# Reading a nanobody interface on an archaeal HAD family phosphatase

The surface this nanobody covers on its target, an archaeal HAD family phosphatase, is made of helices, a short strand and loops rich in acidic residues. Every structure and verdict here is computed, with no experiment behind it.

Target sequence: MPVKAVIFDLDDTLVENRESFSSMRERYERRLREEGYPPPGEGPGLLEGVEELCRRIGDSRPMKLLEELEMERAETSSPGEGAEELLRWLKERGIKVGVVTRNSRRAALRALGPMADLVDVLLTRDDTEVVKPHPGQILRALEILGVRGEECVVVGDYVYDVEAARGAGCTAVCLGGRAKGDFNIERLEELKNLLQKI

Starting nanobody: QVQLVETGGGLVQAGGSLRLSCAASGNTSGLSIMGWYRQAPGKQRELVAAIAVNGNTDYADSVQGRFTISRDNAKNAVYLQMNSLTPEDTAVYFCNAILAGIGRGGRDEQYWGQGTQVTVSS

Folding the sequences together gives this model.
């Protein structure tokens, strides 16, 4: 069955960030302390720790602060090499384009910038009850796009993307070497050839 | 399309409470952030409160601590509990919803209700 949709991760896939996640996390934790809040709780990632903190103290300020830092990081992001061209190539061929991210909606839209015009569905942490590595965001995107998992390729750069893709029944393509997908590519432009083989 | 229907407005004495409800119907696939805006006579429409699918909330400074927004994702409904009302809260309150499952170019579509009047007398 030909591929009918591609769902992309945002950070380090469609966009490049000048600030690393580690640097943003350090700035976040510093500002959180400066405002007099306890540190984020434990969890698989920063987001989960911040969610736990907000529940424990009954205050959403730690989450709002995370959104502010995400916005600041998004303000200096740029399109990944070959990203916009690839999205246009997909759209010209009638292949649906999705984006799923752990970022807030505001930050995701800011980071996508003009590329948002080429996206058919954007699901952020604000749009779903669960985020990657849970497959729920991808499953929701499939529903909105009207495609089945076996008709969809998911492209990301991290183990969370691969886990979510497989949990949704999609082919996982990993950009770079940080995780092992069903396929690995070094540059986004390689996806064109891969889609023609599978 | 999405239809938003507000209920719960009315007249109340200062210090009183009201609860607004808004239900979304129609093609709610991709329904995302929901919230409340208000517009008083002679003023611009302003955000009152918003709530994400995951429960994260945002409030205008003027209502923080007095108003509570909540949602029921299964019913596609959003609620605004308004306590300690003052005459300055008098306005038409509009339900707002964003659809994340977007067609043309990945941009959000916003939908608005018709509004419900809240009047707080001295």
């Amino acid at each position: 069955m030909p591929v009918k949709a591609v769902i992309f991760d945002l950070d380090d896939t469609l966009v490049e960030n000048r600030e690393s996640f580690s640097s943003m996390r350090e700035r976040y934790e510093r500002r959180l302390r400066e405002e007099g809040y306890p540190p984020p709780g434990e969890g698989p990632g920063l987001l989960e720790g911040v969610e736990e903190l907000c529940r424990r103290i009954g205050d959403s300020r730690p989450m709002k602060l995370l959104e502010e830092l995400e916005m600041e990081r998004a303000e200096t992001s740029s399109p990944g090499e070959g990203a916009e061209e690839l999205l246009r190539w997909l759209k010209e061929r009638g292949i649906k384009v999705g984006v799923v991210t752990r970022n807030s909606r505001r930050a995701a839209l800011r980071a996508l910038g003009p590329m948002a015009d080429l996206v058919d569905v954007l699901l952020t942490r604000d749009d779903t009850e669960v985020v990657k590595p849970h497959p729920g965001q991808i499953l929701r995107a499939l529903e909105i796009l009207g495609v089945r998992g076996e008709e969809c390729v998911v492209v990301g750069d991290y183990v969370y993307d691969v886990e979510a893709a497989r949990g949704a029944g999609c082919t996982a393509v990993c950009l770079g070497g940080r995780a092992k997908g069903d396929f690995n590519i070094e540059r986004l432009e390689e996806l064109k050839n891969l889609l023609q083989k599978i | 399309q999405v239809q938003l229907v507000e209920t719960g407005g009315g007249l109340v004495q200062a210090g009183g409470s009201l609860r607004l409800s808004c239900a979304a119907s129609g093609n709610t696939s991709g329904l995302s952030i929901m919230g409340w805006y208000r517009q008083a006579p002679g003023k611009q429409r302003e955000l009152v409160a918003a709530i994400a699918v995951n429960g994260n909330t945002d409030y205008a400074d003027s209502v923080q601590g007095r108003f509570t927004i909540s949602r029921d994702n299964a019913k596609n409904a959003v609620y605004l509990q308004m306590n300690s009302l003052t005459p300055e809260d008098t306005a038409v309150y509009f339900c707002n919803a964003i659809l994340a499952g977007i067609g043309r170019g990945g941009r959000d579509e916003q939908y608005w209700g018709q509004g419900t009047q809240v009047t707080v007398s001295s």

Numbering runs sequentially along each chain, without an antibody scheme. Each round mutates the parent sequence, the best nanobody so far.

## Round 1: Val53Arg

What does arginine do at this CDR2 position?

Prediction: Val53Arg leaves the modelled interface about as good, and the parent stays. Arginine keeps valine's backbone hydrogen bond to target Asp126 and its packing on Asp127 and Thr128, but loses Glu129. Its charge might suit this acidic loop, though nearby target Arg140 may cancel any benefit.

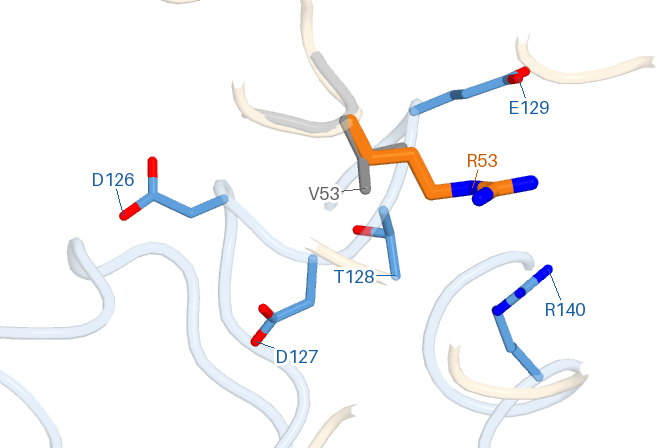
Val53Arg near Asp126, Asp127, Thr128, Glu129 and Arg140, with the old side chain gray, the new one orange and target residues blue. In every panel, a dashed line is a polar contact in that particular model; the text follows the consensus of the predictions, so the two can differ.

## Round 2: Gly106Ala

Does one methyl group in CDR3 matter?

Prediction: Gly106Ala is favored by the calculation and is carried forward. Alanine retains glycine's backbone bonds to target Ala116 and Val119, rests against both and Leu122, and adds a backbone bond to Arg105. Binder Arg107 also gains contact with target Ala116. The methyl probably fills a little nonpolar space.

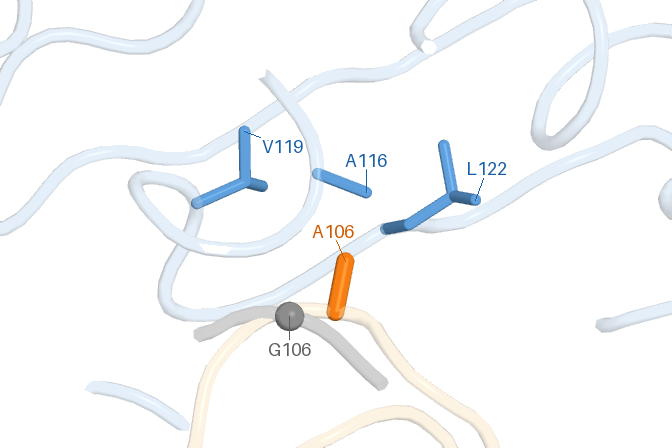
Gly106Ala beside target Ala116, Val119 and Leu122.

## Round 3: Gly101Glu

How does glutamate compare with this CDR3 glycine?

Prediction: Gly101Glu is a better predicted binder and becomes the parent. Glycine only grazed the target, whereas glutamate lies against target Ile144. Binder Leu99 and Ala100 gain backbone bonds to target Arg105 and Leu122 respectively, and binder Ile102 meets target Val119. Binder Ala106 gives up its bonds to target Arg105 and Ala116, and binder Val53 leaves target Glu129. The gain may come from reseating the loop.

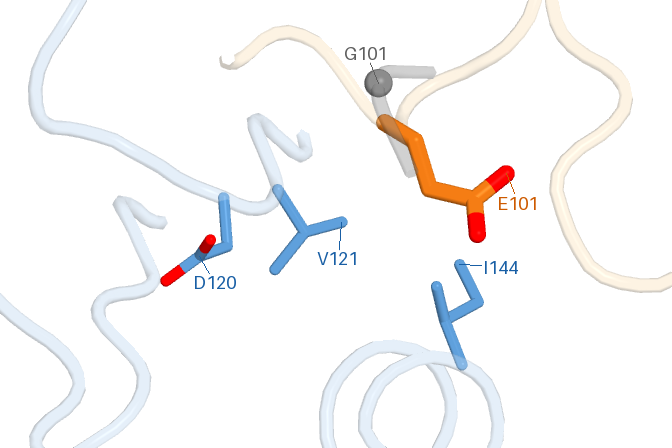
Gly101Glu with target Asp120, Val121 and Ile144.

## Round 4: Ala52Thr, Asn56Tyr and Asp108Glu

What follows from two mutations in CDR2 and one in CDR3?

Prediction: The modelled interface improves, and all three are kept. Tyrosine spreads over target Cys54, Ser60 and Met63, where asparagine made only glancing contact, and neighboring binder Thr57 now hydrogen bonds to target Ser60. Asp108 had no steady contact in the parent, but the longer glutamate forms a salt bridge with target Arg105 and touches Leu109. Threonine sits on target Asp126 as alanine did. This round cannot divide the credit.

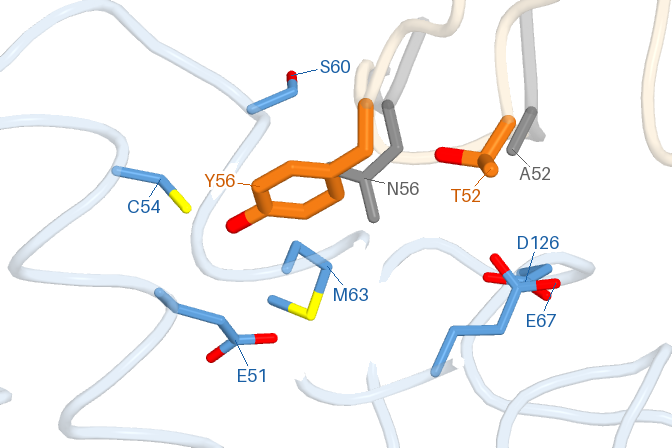
Asn56Tyr and Ala52Thr with target Cys54, Ser60, Met63 and Asp126.

## Round 5: Val53Ala

What happens with a smaller side chain here in CDR2?

Prediction: Val53Ala is strongly disfavored by the calculation and is dropped. Alanine keeps the backbone bond to target Asp126 and touches Asp127 and Thr128, but no longer packs on Asp126. Binder Thr57 also loses its side-chain bond to target Ser60. Since arginine was tolerated earlier, bulk may be what matters.

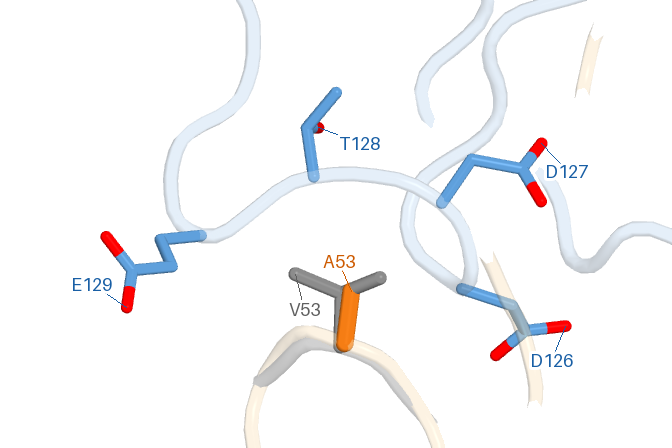
Val53Ala beside target Asp126, Asp127, Thr128 and Glu129.

## Round 6: Ser32His, Val53Ala and Asn54Ala

How does this combination across CDR1 and CDR2 fare?

Prediction: It is expected to be a much weaker binder, and the parent stands. The variant cannot be placed reliably on the target. In the parent, Ser32 hydrogen bonds to target Asp127, Val53 lies on the same loop, and Asn54 bonds to the backbone of target Arg125. Val53Ala is costly alone, so the others' share is unknown.

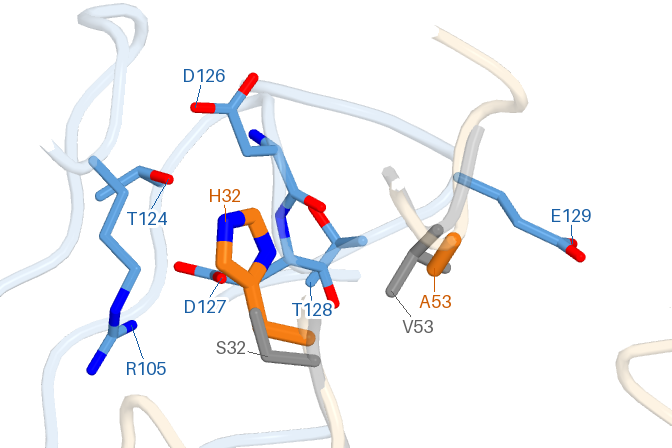
Ser32His and Val53Ala laid onto the parent's pose, near target Asp126, Asp127 and Thr128.

## Round 7: Thr52Ser, Tyr56Leu and Leu99Ile

What do two CDR2 swaps and a CDR3 isomer bring?

Prediction: The trio is a poorer predicted binder and is set aside. Ser52 and Ile99 preserve the contacts with target Asp126 and Arg105 respectively. Of tyrosine's partners, Leu56 reaches only target Met63, and binder Thr57 releases target Ser60. Losing the ring is a plausible cause, though not isolated here.

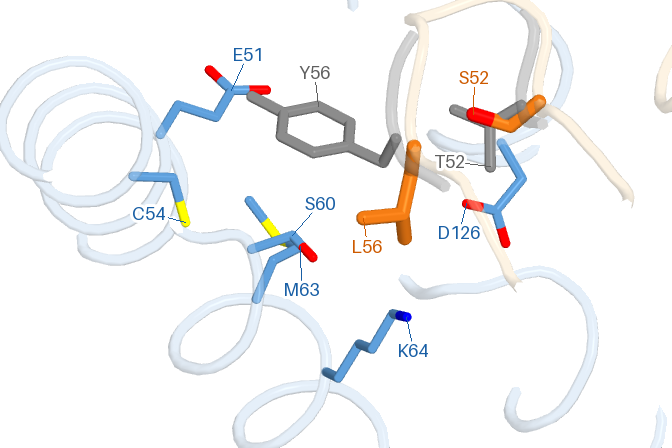
Tyr56Leu and Thr52Ser with target Cys54, Ser60, Met63 and Asp126.

## Round 8: Ala100Pro

What is the effect of proline in CDR3?

Prediction: The modelled interface deteriorates with Ala100Pro, so alanine stays. Proline keeps the backbone bond to target Leu122 and the packing on Leu123, even adding Ile144. Elsewhere, binder Asn73 loses its bond to target Glu129, and binder Arg107 its bond to target Gly113. The rigid ring may shift the fit, as local contacts do not explain the loss.

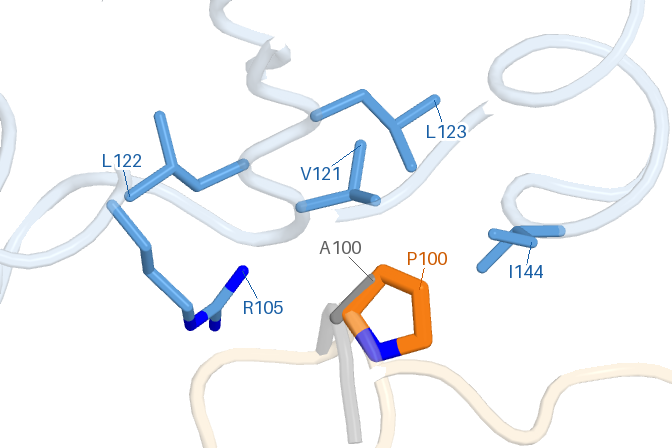
Ala100Pro beside target Leu122, Leu123 and Ile144.

## Round 9: Glu108Gln

What changes when this CDR3 acid becomes an amide?

Prediction: Glu108Gln is expected to bind more weakly and is not kept. Glutamine merely brushes target Arg105, giving up the salt bridge and the contact with Leu109. The two side chains are similar in size, which points to charge as the useful feature.

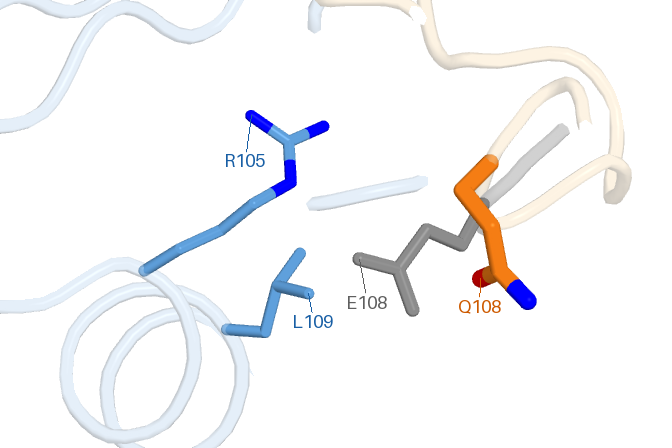
Glu108Gln with target Arg105 and Leu109.

## Round 10: Ile102Tyr

How does an aromatic ring fare at this CDR3 position?

Prediction: The calculation disfavors Ile102Tyr, and isoleucine remains. Isoleucine nestles against target Val119 and Leu122 with a backbone bond to Asp120, while tyrosine only leans on Asp120. Binder Leu99 and Glu108 also lose their bonds to target Arg105. The ring seems to fit this nonpolar spot badly.

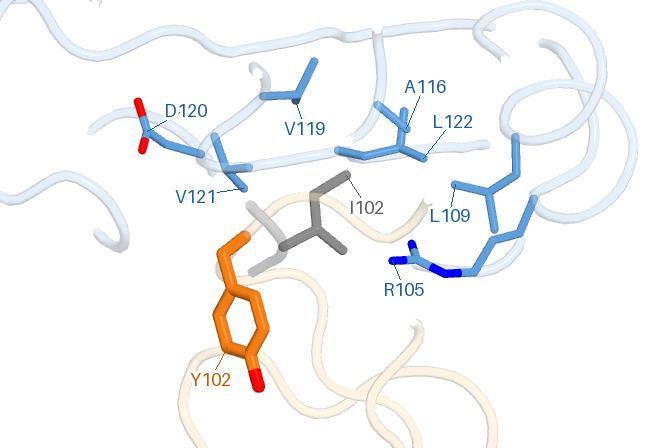
Ile102Tyr among target Arg105, Val119, Asp120 and Leu122.

## Round 11: Tyr56Ala

What if this CDR2 side chain is cut to a methyl?

Prediction: Tyr56Ala gives a poorer predicted binder, leaving the parent unchanged. Alanine finds no lasting contact where tyrosine covered target Cys54, Ser60 and Met63. Binder Thr57 again loses target Ser60. This single mutation supports the inference that the broad ring holds CDR2 against the helical surface.

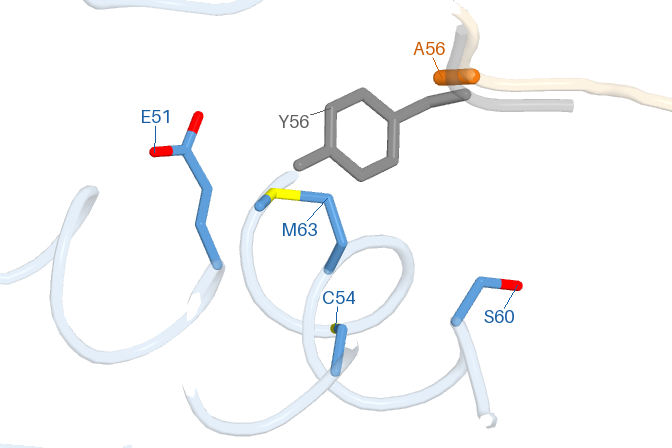
Tyr56Ala near target Cys54, Ser60 and Met63.

## Round 12: Val53Ser

What does a hydroxyl do in place of this CDR2 valine?

Prediction: The modelled interface deteriorates sharply, and Val53Ser is discarded. Serine adds a hydrogen bond to the backbone of target Asp127 but, like alanine, stops packing on Asp126. The extra bond apparently cannot replace bulk.

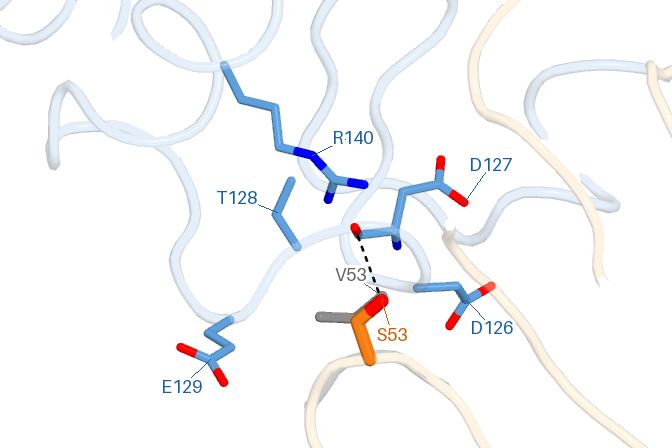
Val53Ser beside target Asp126, Asp127 and Thr128.

## Round 13: Leu31Ser

How does serine compare with this CDR1 leucine?

Prediction: Leu31Ser is a far poorer predicted binder, so leucine stays. Leucine only skims target Asp127 and Arg140, and serine holds no steady contact, which explains little. Binder Glu101 gains a salt bridge to target Arg140, but binder Leu99 and Ala100 lose their backbone bonds to the target. Leucine may support the nanobody's own loops.

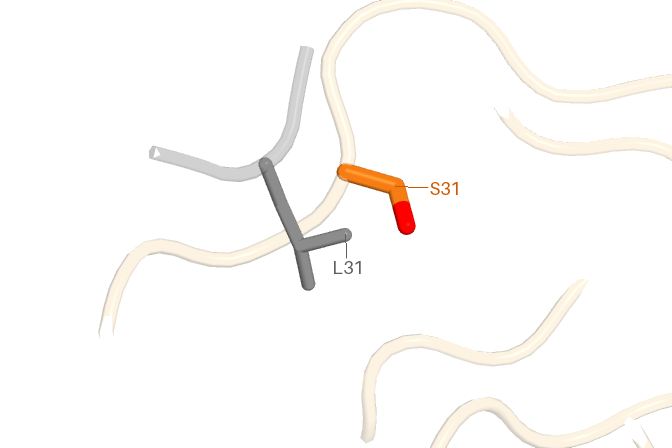
Leu31Ser, with no target residue close enough to draw.

## Round 14: Asp58Phe

What happens when this CDR2 acid turns aromatic?

Prediction: The calculation heavily disfavors Asp58Phe, and it is rejected. Aspartate forms a salt bridge with target Lys64, which phenylalanine cannot do. The variant's position on the target is uncertain, so its contacts cannot be read.

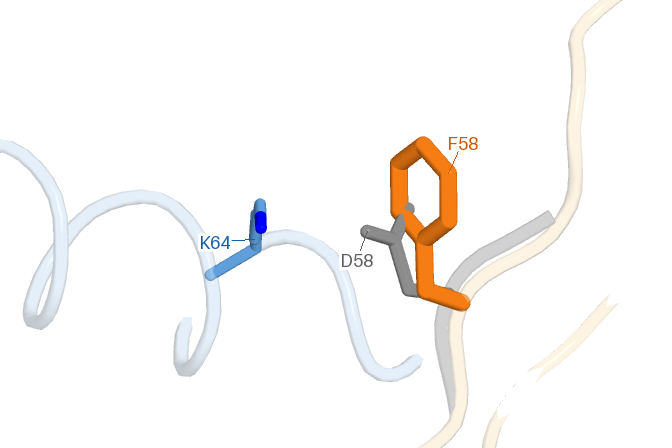
Asp58Phe laid onto the parent's pose beside target Lys64.

## Round 15: Ile102Asn

How does a small amide fare here in CDR3?

Prediction: Ile102Asn is expected to be a much weaker binder and goes no further. Asparagine hardly reaches target Asp120, losing the backbone bond there and the packing on Val119 and Leu122. New target contacts from binder Ala106 do not compensate. Together with tyrosine, this suggests a need for an aliphatic side chain.

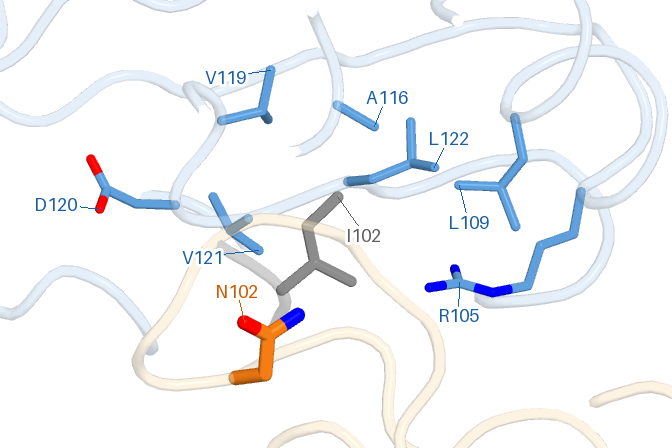
Ile102Asn with target Val119, Asp120 and Leu122.

## Round 16: Asp58Tyr

What about a ring with a hydroxyl at this CDR2 position?

Prediction: Asp58Tyr is a much poorer predicted binder, and aspartate is retained. As with phenylalanine, no trustworthy pose emerges. Both remove the charge facing target Lys64 and add bulk, and either could be responsible.

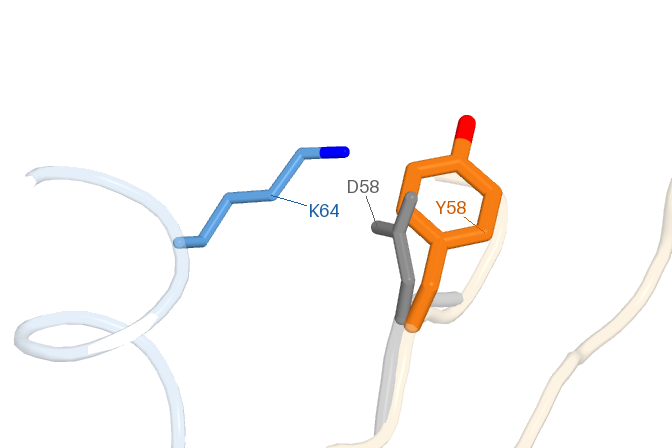
Asp58Tyr laid onto the parent's pose near target Lys64.

## Round 17: Ser32Arg

What does a positive charge do at this CDR1 position?

Prediction: Ser32Arg is strongly disfavored by the calculation, so serine stays. Serine touches and hydrogen bonds to target Asp127. Arginine might pair with that acid, yet the variant has no dependable placement. Crowding or repulsion from target Arg105 are possible reasons.

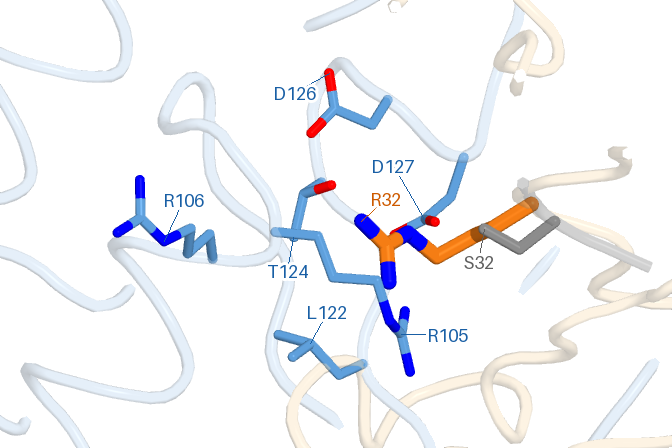
Ser32Arg laid onto the parent's pose, near target Arg105, Asp126 and Asp127.

## Round 18: Gly30Asp

How does aspartate compare with this CDR1 glycine?

Prediction: With Gly30Asp the modelled interface deteriorates greatly, and the parent stands. Aspartate presses on target Ile144, which glycine only grazed. Binder Thr57 loses its side-chain bond to target Ser60, and binder Glu108 its salt bridge to target Arg105. The loop may need glycine's flexibility, or the charge may sit badly beside isoleucine.

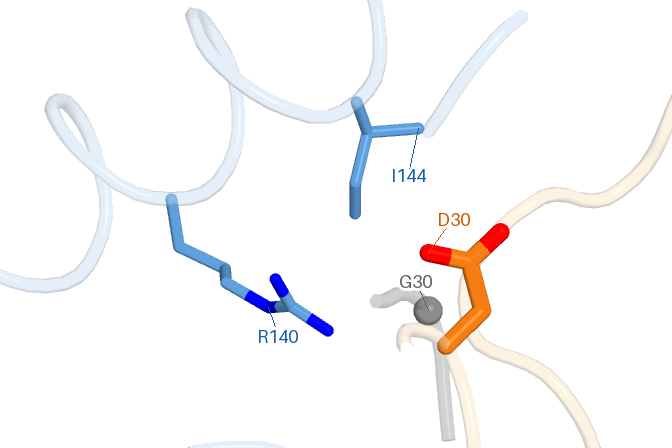
Gly30Asp with target Arg140 and Ile144.

## The resulting design

The best design is that of round 4, carrying Ala52Thr, Asn56Tyr, Gly101Glu, Gly106Ala and Asp108Glu. It is a far better predicted binder than the start, and its interface is modelled with confidence.

Final sequence: QVQLVETGGGLVQAGGSLRLSCAASGNTSGLSIMGWYRQAPGKQRELVAAITVNGYTDYADSVQGRFTISRDNAKNAVYLQMNSLTPEDTAVYFCNAILAEIGRGAREEQYWGQGTQVTVSS

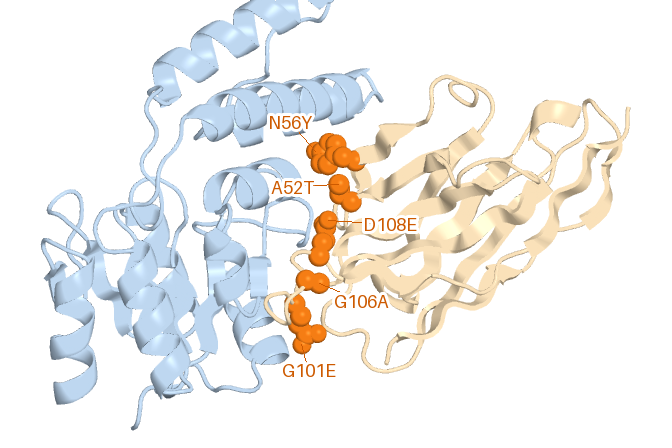
The final complex, target pale blue and binder pale orange, with side chains that differ from the start as orange spheres.

## What this target wants from a binder

Against the target's acidic loop around Asp126 and Asp127, the predictions favor a small hydrogen-bonding binder Ser32 and valine's bulk at position 53. They favor the broad ring of binder Tyr56 over target Cys54, Ser60 and Met63, and acids at binder positions 58 and 108 facing target Lys64 and Arg105.

Along the target stretch from Val119 to Leu123, they favor backbone bonds from binder Ala100 and Ile102, with the aliphatic Ile102 against target Val119 and Leu122. Binder Glu101 and Ala106 are preferred to glycine, although Ala106 shows no steady contact in the final model.

The calculations argue against shrinking binder positions 53 or 56, neutralizing 108, or placing aromatic rings at 58, tyrosine or asparagine at 102, proline at 100 or arginine at 32. They also favor leaving binder Gly30 and Leu31 alone, little as these touch the target.